Student: The target is a DNA-binding protein from Ruminococcus, or possibly one domain of it: MTDIEKALISIIGRGEHNAVKQSEITRLTGLSDRDTRAIIERLRAGGMVICSSNAGRFFPENIEELDSYVKRIQASVRAECIALAPARRLLKEWQREGGYQNGRT
The starting binder is a nanobody: QVQLVESGGGLVQAGGSLRLSCAASRSNFIILRMGWYRQAPGKQRELVADINIFGSTNYADSVKGRFTIARDNAKNTAYLQMNSLKPEDTAVYYCNAGVFGDTIRELWGQGTQVTVSS

Predicted starting complex, target first:
């Protein structure tokens, strides 16, 4: 784990009432919002559960906070799946057209 | 325990240059960010420039193109090269750092006077 990852983990509070805003993260670390999101994405891919709200970023400390986070992620996944369906159909249509053009036997 | 030691201020004519230095007094912690704020009489303290652990820099609009910040991690030192100085750059310049050891802390230097005469 890198030093900046350890530092970010040490700044993030437990529970929404101890959430840390991006401005405080930037003031202490110099990380932009984009850089912070990239690091958090890597930490989440490694298995950490890091919540976000209008109060900032926090580790969940109760079931309500964790449930809210899970529901938001599930909604985001559902939205991506909805968008994916028509894109996959269009891809199949273009592949048939390209295959038809190339597959005249 | 950890202190920021500043140097390089002084009096200079408009159009001149100065280089500020800020060194951390110990090497047993990690400097996440170093930079300078400045405060002119009757004004609020404002960020001038900073540089983070990745080398990414941020500058106030009023100094872009004229000031350059760099860091030397081996010496735990940041440098602010101030070129094309203007009278409005006159202020006390404060080194500021975010550091990480057991916990994260914010450090401030004592301040150094920069005076730009017309």
């Amino acid at each position: 784990m890198t030093d900046i990852e350890k530092a970010l983990i040490s700044i993030i509070g437990r529970g929404e009432h101890n959430a840390v805003k991006q401005s405080e993260i930037t003031r202490l670390t110099g990380l932009s919002d984009r850089d912070t999101r990239a690091i958090i994405e890597r930490l989440r891919a490694g298995g950490m559960v890091i919540c976000s709200s209008n109060a900032g970023r926090f580790f969940p400390e109760n079931i309500e906070e964790l449930d809210s986070y899970v529901k938001r992620i599930q909604a985001s996944v559902r939205a991506e799946c909805i968008a994916l369906a028509p894109a996959r159909r269009l891809l199949k249509e273009w592949q048939r057209e390209g295959g038809y053009q190339n597959g005249r036997t | 325990q950890v202190q920021l030691v500043e140097s390089g201020g002084g009096l200079v004519q408009a159009g001149g240059s100065l280089r500020l230095s800020c060194a951390a007094s110990r090497s047993n912690f990690i400097i996440l960010r170093m930079g300078w704020y400045r405060q002119a009489p009757g004004k609020q303290r404002e960020l001038v420039a900073d540089i983070n652990i990745f080398g990414s820099t941020n500058y106030a609009d009023s100094v872009k193109g004229r000031f350059t910040i760099a860091r030397d991690n081996a010496k735990n030192t940041a440098y602010l090269q101030m070129n094309s100085l203007k009278p409005e750059d006159t202020a006390v310049y404060y080194c500021n750092a975010g550091v990480f050891g057991d916990t994260i802390r914010e450090l401030w230097g004592q301040g150094t006077q920069v005076t730009v005469s017309s």
Where do they meet?

Tutor: On the target's helical stretches Asp3 to Ile11 and Thr26 to Thr29, and the adjoining loop residues Gly30 and Leu31. All structures and binding effects here are computed, not measured in a laboratory. Numbering runs sequentially along each chain. Replacements are always in the nanobody, and the residues they touch belong to the target. Each round is compared with the reference, the best design so far.

Student: The first round is Ile30→Leu/Ile53→His/Phe54→Tyr/Phe100→Asn. Ile30 in CDR1 touches Asp3. In CDR2, Ile53 has no steady partner and Phe54 meets Ile4 and Leu31. Phe100 in CDR3 lies against Lys6 and Ala7. Is predicted binding weaker?

Tutor: Yes, far weaker. No reliable pose emerges, so new contacts are unknown and any explanation is inference. Asn may be too small and polar to replace the ring.

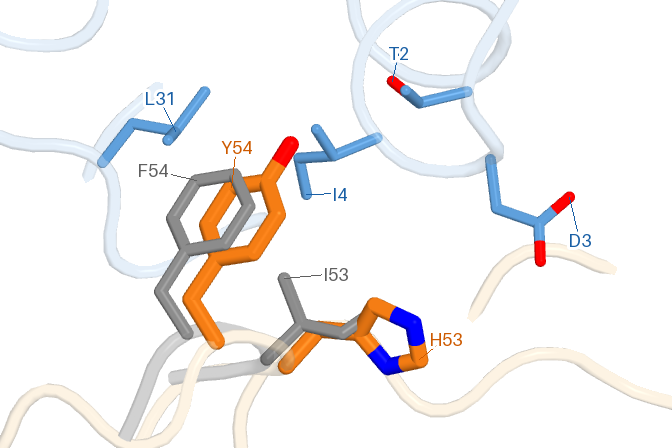
Phe54→Tyr/Ile53→His near target Asp3, Ile4 and Leu31, with old side chains gray, new ones orange and target residues blue. Only one of the repeated predictions is pictured each time, with dashes for its possible hydrogen bonds; some don't hold up in repeat predictions, and the text doesn't count them.

Student: Leu32 rests on Ala7 and Thr29, Ile104 on Ile11 and Leu28, and Phe100 on Lys6 and Ala7, while Arg105 lacks steady contact. Will Leu32→Ile/Phe100→Tyr/Ile104→Val/Arg105→Pro let the modelled binder engage more strongly?

Tutor: No, far less strongly, and its placement is uncertain. Proline may distort CDR3, or Ile32 may branch too near the backbone.

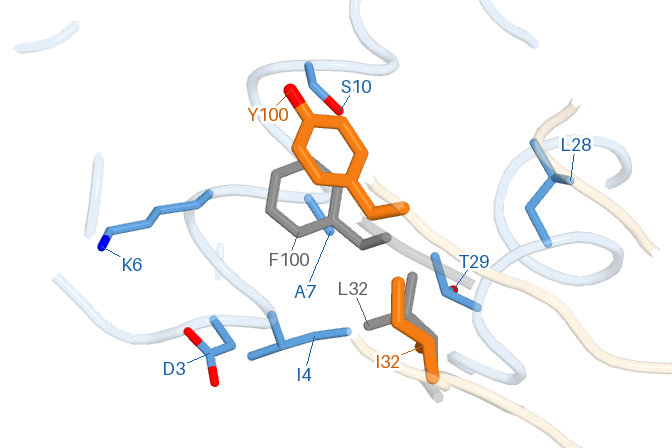
Phe100→Tyr/Leu32→Ile, overlaid on the reference pose, near target Lys6, Ala7 and Thr29.

Student: Arg33 hydrogen-bonds to Arg27's backbone and touches Thr29 and Gly30, while Glu106 forms a salt bridge with Arg27. Would Arg33→Lys/Phe100→Met/Ile104→Val/Glu106→Tyr, which also changes both CDR3 packing residues, be a predicted upgrade?

Tutor: No, more of a wash, so the reference stays. Lys33 keeps the hydrogen bond, Met100 adds Asp3, and Val104 adds Ala7. Tyr106 trades the salt bridge for packing against Arg27 and Leu28. Gains and losses may cancel.

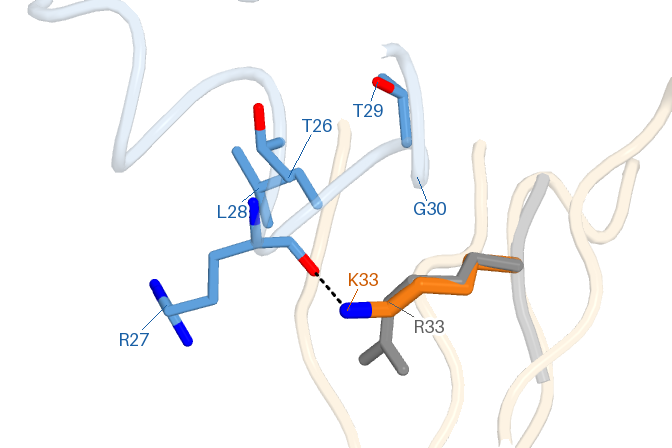
Arg33→Lys beside target Arg27, Thr29 and Gly30.

Student: Ile30→Leu/Arg33→Tyr/Ile104→Val/Arg105→Lys changes the partners of Asp3, Arg27's backbone and Ile11, plus the unengaged Arg105. Is the binder expected to weaken?

Tutor: Yes, greatly, with no dependable pose. A rigid tyrosine probably cannot reach that backbone as a flexible, positively charged side chain does.

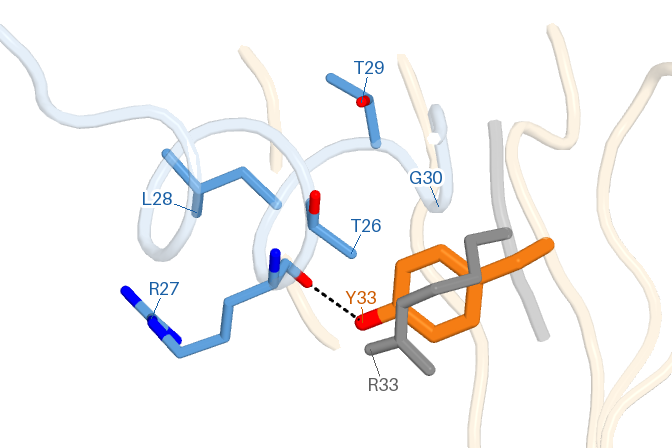
Arg33→Tyr beside target Arg27, Thr29 and Gly30.

Student: Leu32 and Arg33 both touch Thr29, Ile53 has no steady partner, and Gly98 grazes Leu28. Will Leu32→Tyr/Arg33→His/Ile53→Leu/Gly98→Glu strengthen predicted engagement?

Tutor: No, it falls sharply, and the pose is unresolved. Tyr32 and Glu98 could crowd the interface, while His33 may be too short.

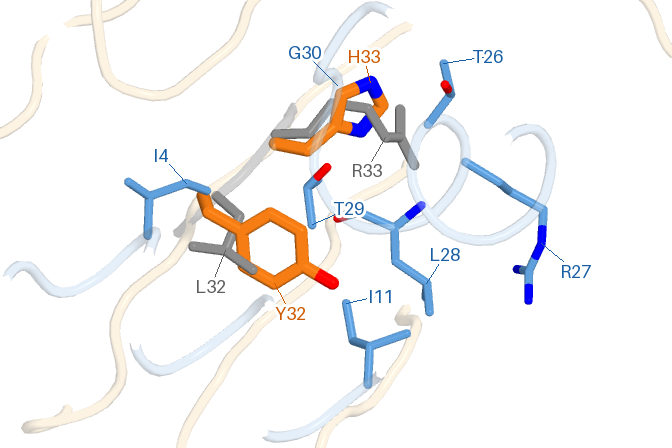
Leu32→Tyr/Arg33→His, overlaid on the reference pose, near target Arg27 to Gly30.

Student: Suppose someone swaps in Phe29→Val/Ile31→Val/Phe100→Tyr/Ile104→Val. The CDR1 pair has no steady contacts, Phe100 covers Lys6 and Ala7, and Ile104 covers Ile11 and Leu28. Is that a predicted upgrade?

Tutor: Yes, a large one, and this becomes the reference. Tyr100 keeps the same partners, Val104 adds Ala7, and both CDR1 valines stay off the target. The smaller Val104 may seat more snugly, but it also appears in unimproved designs, so the contacts don't fully explain the gain.

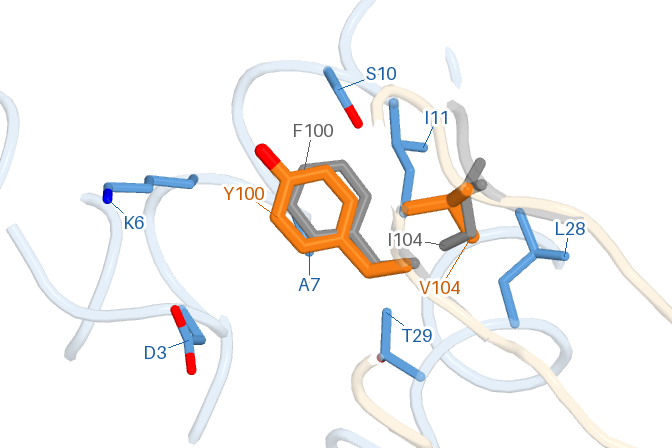
Ile104→Val/Phe100→Tyr near target Lys6, Ala7, Ile11 and Leu28.

Student: Arg33 and Glu106 still hold Arg27, while Tyr100 and Val104 share Ala7. Does Arg33→Ala/Tyr100→Ile/Val104→Gln/Glu106→Trp weaken modelled binding?

Tutor: Yes, severely, leaving no trustworthy pose. Both polar links to Arg27 are removed, and glutamine probably suits the nonpolar patch poorly.

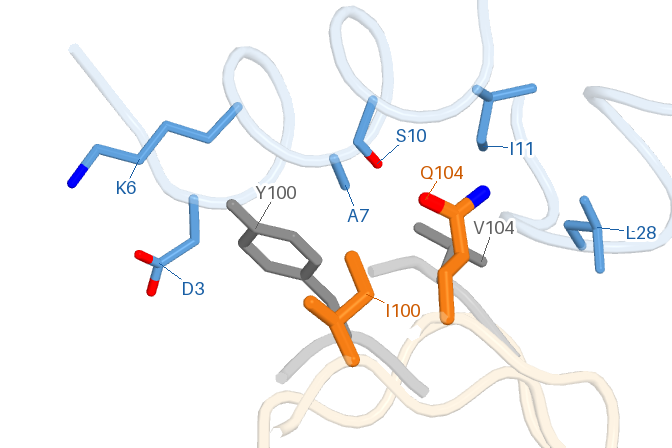
Val104→Gln/Tyr100→Ile, overlaid on the reference pose, near target Ala7, Ile11 and Leu28.

Student: Ile30 touches Asp3, Phe54 now only Leu31, and Tyr100 and Val104 the first helix. Will Ile30→Pro/Phe54→Trp/Tyr100→Gly/Val104→Gly give a stronger predicted grip?

Tutor: No, a far weaker one, with placement unclear. The glycines remove packing side chains and probably loosen CDR3.

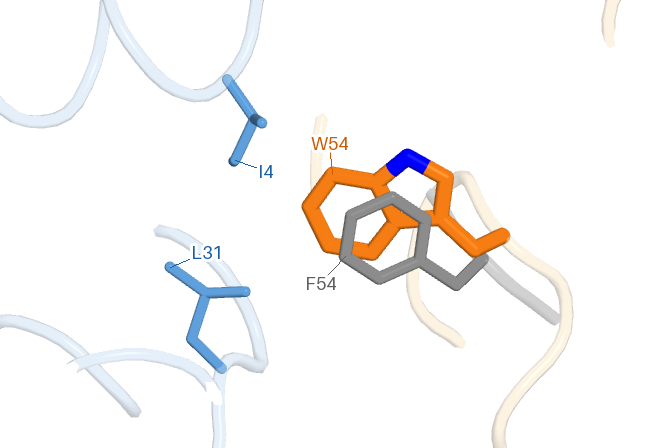
Phe54→Trp, overlaid on the reference pose, near target Ile4 and Leu31.

Student: Leu32 and Tyr100 meet Ala7, Gly98 skims Leu28, and Glu106 pairs with Arg27. Would Leu32→Asp/Gly98→Tyr/Tyr100→Arg/Glu106→Leu be a computed upgrade?

Tutor: No, a steep downgrade without a settled pose. Burying Asp32 would cost it its surrounding water, and Arg100 may repel the target's Lys6.

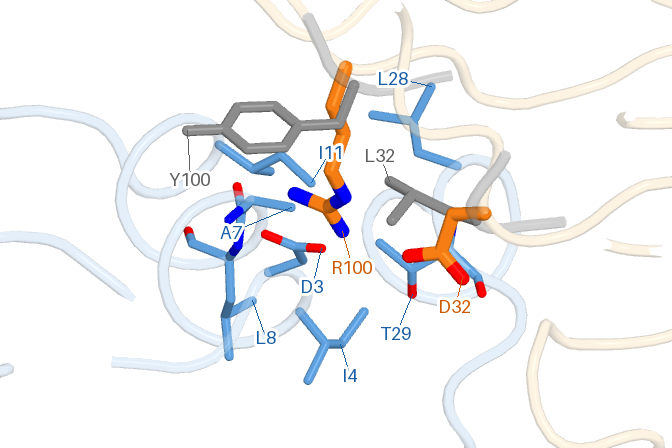
Tyr100→Arg/Leu32→Asp, overlaid on the reference pose, near target Ala7 and Thr29.

Student: Asn52 hydrogen-bonds to Gly30's backbone and Arg33 to Arg27's, with Gly98 near Leu28 and Tyr100 on Lys6. Does Arg33→Ser/Asn52→Asp/Gly98→Ser/Tyr100→Glu weaken the predicted binding?

Tutor: Yes, greatly, and no clear pose remains. Serine is probably too short, and aspartate, unlike asparagine, normally cannot donate a hydrogen bond.

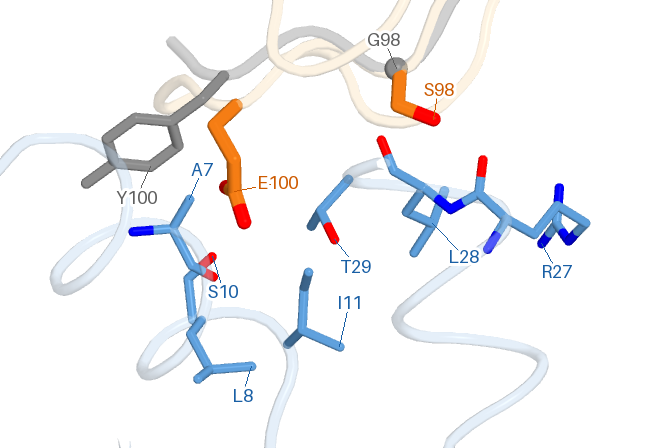
Tyr100→Glu/Gly98→Ser, overlaid on the reference pose, near target Ala7 and Leu28.

Student: Leu32 and Arg33 share Thr29, Thr103 brushes Ser10, and Val104 sits among Ala7, Ile11 and Leu28. Will Leu32→Thr/Arg33→Met/Thr103→Ser/Val104→Phe make modelled engagement stronger?

Tutor: No, far weaker, with the arrangement in doubt. Methionine has length but no donor group, and phenylalanine may overfill valine's space.

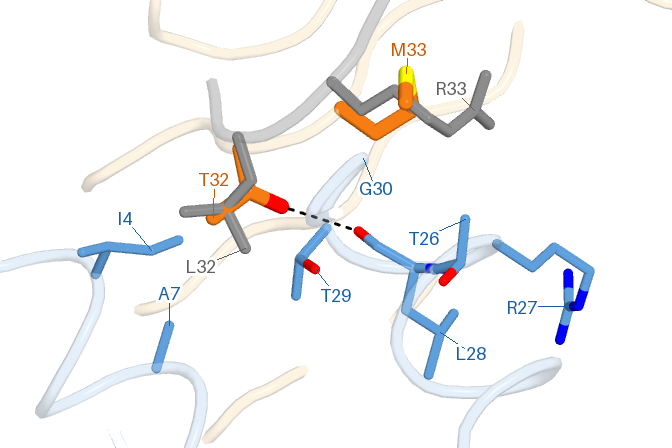
Arg33→Met/Leu32→Thr near target Ala7, Arg27 and Thr29.

Student: Suppose Leu32→Thr/Arg33→Phe/Gly98→Lys/Tyr100→Leu goes in, altering contacts with Ala7, Arg27, Leu28 and Lys6. Is an upgrade expected?

Tutor: No, a large downgrade, with no credible pose. Phe33 cannot supply the side-chain hydrogen bond, and Thr32 may leave a gap.

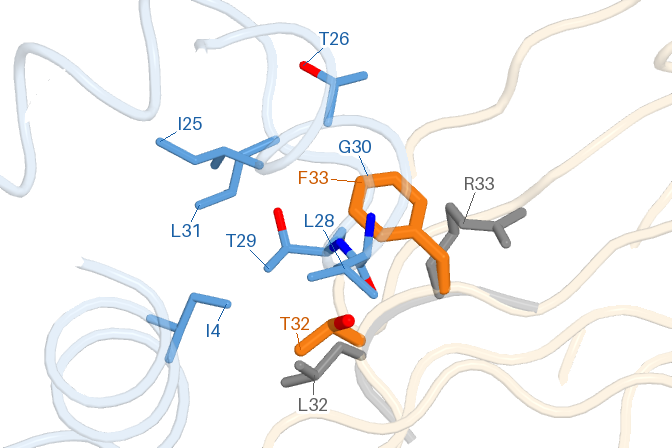
Arg33→Phe/Leu32→Thr, overlaid on the reference pose, near target Thr29 and Gly30.

Student: Ile30 meets Asp3, Leu32 and Tyr100 meet Ala7, and Glu106 meets Arg27. Does Ile30→Trp/Leu32→Ile/Tyr100→Asn/Glu106→Asp make a weaker predicted binder?

Tutor: Yes, much weaker, and its position is unreliable. Ile32 and Asn100 each recur from earlier setbacks and may spoil the packing around the target's Ala7.

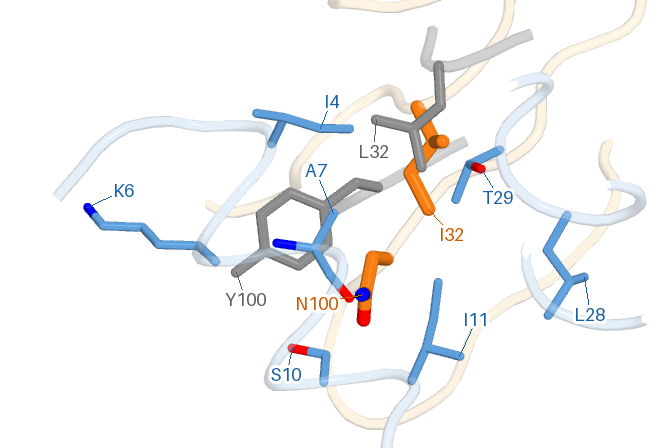
Tyr100→Asn/Leu32→Ile near target Lys6, Ala7 and Thr29.

Student: Leu32 touches Thr29, Phe54 Leu31, Val104 Ile11, and Glu106 Arg27. Will Leu32→His/Phe54→Val/Val104→Phe/Glu106→Met tighten computed binding?

Tutor: No, it loosens greatly, with no firm pose. Rings at 32 and 104 may fit badly where aliphatic side chains sit.

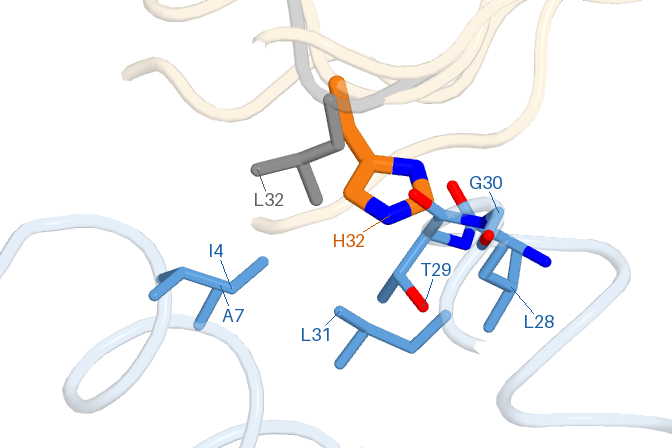
Leu32→His, overlaid on the reference pose, near target Ala7 and Thr29.

Student: Arg33 and Asn52 bond to the target's backbone, Phe54 covers Leu31, and Tyr100 covers Lys6 and Ala7. Would Arg33→Gln/Asn52→Asp/Phe54→Glu/Tyr100→Trp be a predicted upgrade?

Tutor: No, a major downgrade, its pose undetermined. Backbone carbonyls at a helix end tend to favor positive charge, and this set removes one while adding acids nearby.

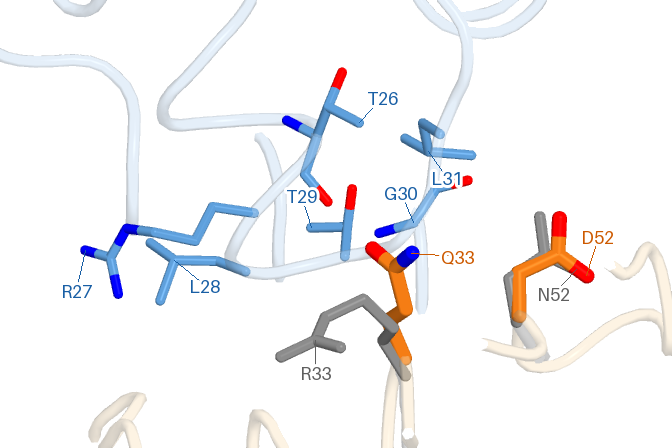
Arg33→Gln/Asn52→Asp, overlaid on the reference pose, near target Arg27 and Gly30.

Student: Ile30 lies on Asp3, Leu32 and Tyr100 on Ala7, and Gly98 just reaches Leu28. Does Ile30→Thr/Leu32→Tyr/Gly98→Thr/Tyr100→Ser weaken expected binding?

Tutor: Yes, drastically, with no convincing placement. Ser100 probably covers too little of the helix, while positions 32 and 98 may lack room to grow.

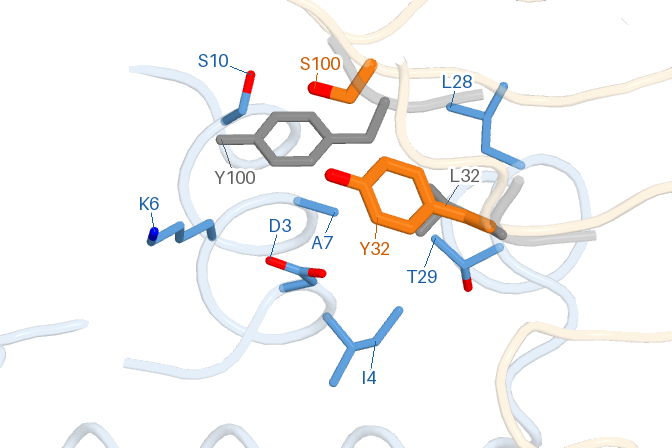
Leu32→Tyr/Tyr100→Ser near target Lys6, Ala7 and Thr29.

Student: Phe54 touches Leu31, Gly98 and Val104 adjoin Leu28, and Tyr100 touches Lys6. Will Phe54→Tyr/Gly98→Ile/Tyr100→Phe/Val104→Tyr strengthen modelled engagement?

Tutor: No, it drops steeply, and the pose is uncertain. Phe100 fits in the starting design, so crowding at 98 or 104 is a likelier cause.

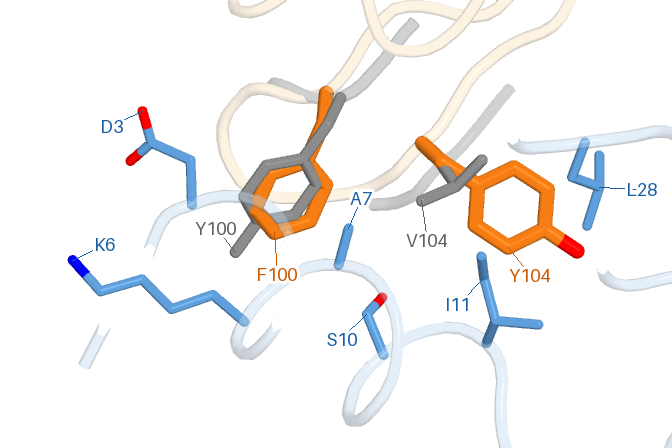
Tyr100→Phe/Val104→Tyr near target Ala7, Ile11 and Leu28.

Student: Suppose someone swaps in Ile30→Ser/Phe54→Glu/Tyr100→Leu/Thr103→Ile. The old residues touch, respectively, Asp3, Leu31, Lys6 with Ala7, and, faintly, Ser10. Is that a predicted upgrade?

Tutor: No, a downgrade, though the pose holds. Ser30 hydrogen-bonds to Asp3, Leu100 adds Asp3, and Ile103 still only brushes Ser10. Val104's backbone bonds to Ser10, and Glu106 gains Leu28. Glu54, however, has no steady contact, and uncovering the nonpolar Leu31 may outweigh those additions.

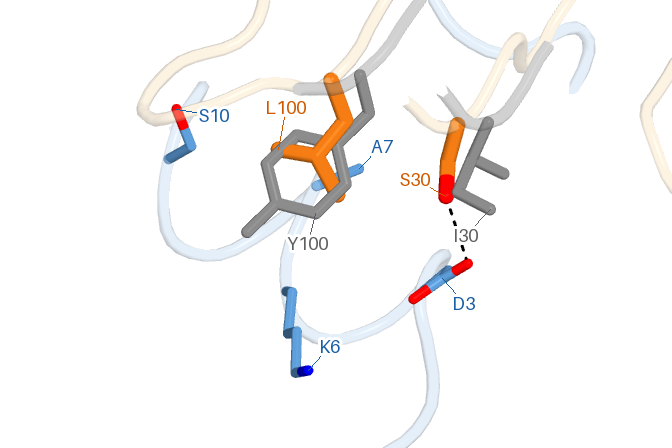
Tyr100→Leu/Ile30→Ser near target Asp3, Lys6 and Ala7.

Student: Arg33 bonds to Arg27's backbone, Phe54 rests on Leu31, and Val99 and Arg105 lack steady partners. Does Arg33→Lys/Phe54→Leu/Val99→Ile/Arg105→Glu weaken predicted binding?

Tutor: No, it strengthens it, and these replacements are kept. Lys33 retains the hydrogen bond and adds Leu28, while Leu54 keeps Leu31 and reaches Asp35. Ile99 stays off the target, Glu105 grazes Leu28, and Glu106 now also packs against Arg27. Preserving the chemistry at 33 and 54 while adjusting shape may help, though no replacement is isolated.

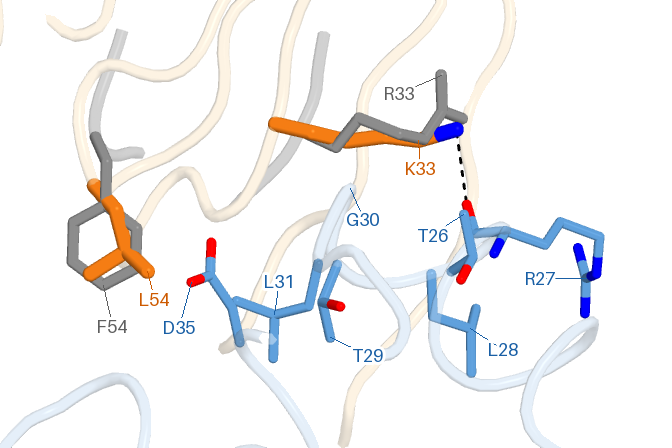
Arg33→Lys/Phe54→Leu near target Arg27, Leu28, Leu31 and Asp35.

Student: Which design is best overall?

Tutor: That one, combining Phe29→Val/Ile31→Val/Phe100→Tyr/Ile104→Val with Arg33→Lys/Phe54→Leu/Val99→Ile/Arg105→Glu. It is predicted to bind far better than the start, through a confidently modelled interface where Ile53 also touches the target's Ile4.
Its sequence is: QVQLVESGGGLVQAGGSLRLSCAASRSNVIVLKMGWYRQAPGKQRELVADINILGSTNYADSVKGRFTIARDNAKNTAYLQMNSLKPEDTAVYYCNAGIYGDTVEELWGQGTQVTVSS

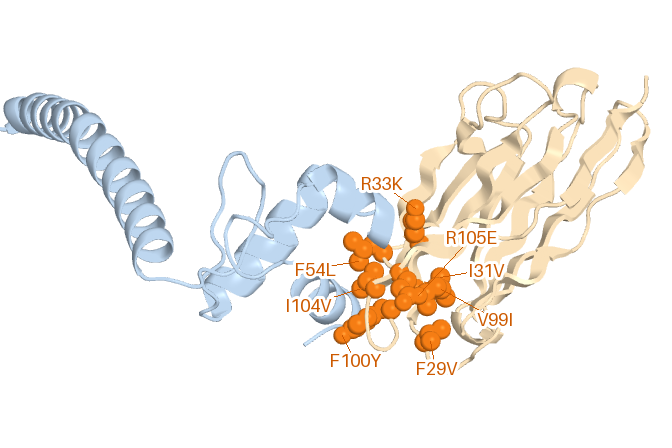
The final complex, with target pale blue, binder pale orange and side chains differing from the start as orange spheres.

Student: So what does this target want from a binder?

Tutor: The predictions favor nonpolar packing beside backbone hydrogen bonds. For packing, they favor the binder's Leu32 against Ala7 and Thr29, Tyr100 or a similar sizeable uncharged residue over Lys6 and Ala7, a compact Val104 among Ala7, Ile11 and Leu28, and Leu54 or Phe54 on Leu31. For hydrogen bonds, they favor Lys or Arg at binder position 33, reaching Arg27's backbone, and Asn52, reaching Gly30's. Ile30 on Asp3 and Glu106's salt bridge with Arg27 seem more negotiable.

They disfavor replacing the binder's Leu32 or Asn52, losing the positive charge at 33, enlarging Gly98, adding rings at 104, and putting charged or small polar residues on the nonpolar patches. Since replacements always come in groups, each preference remains an inference.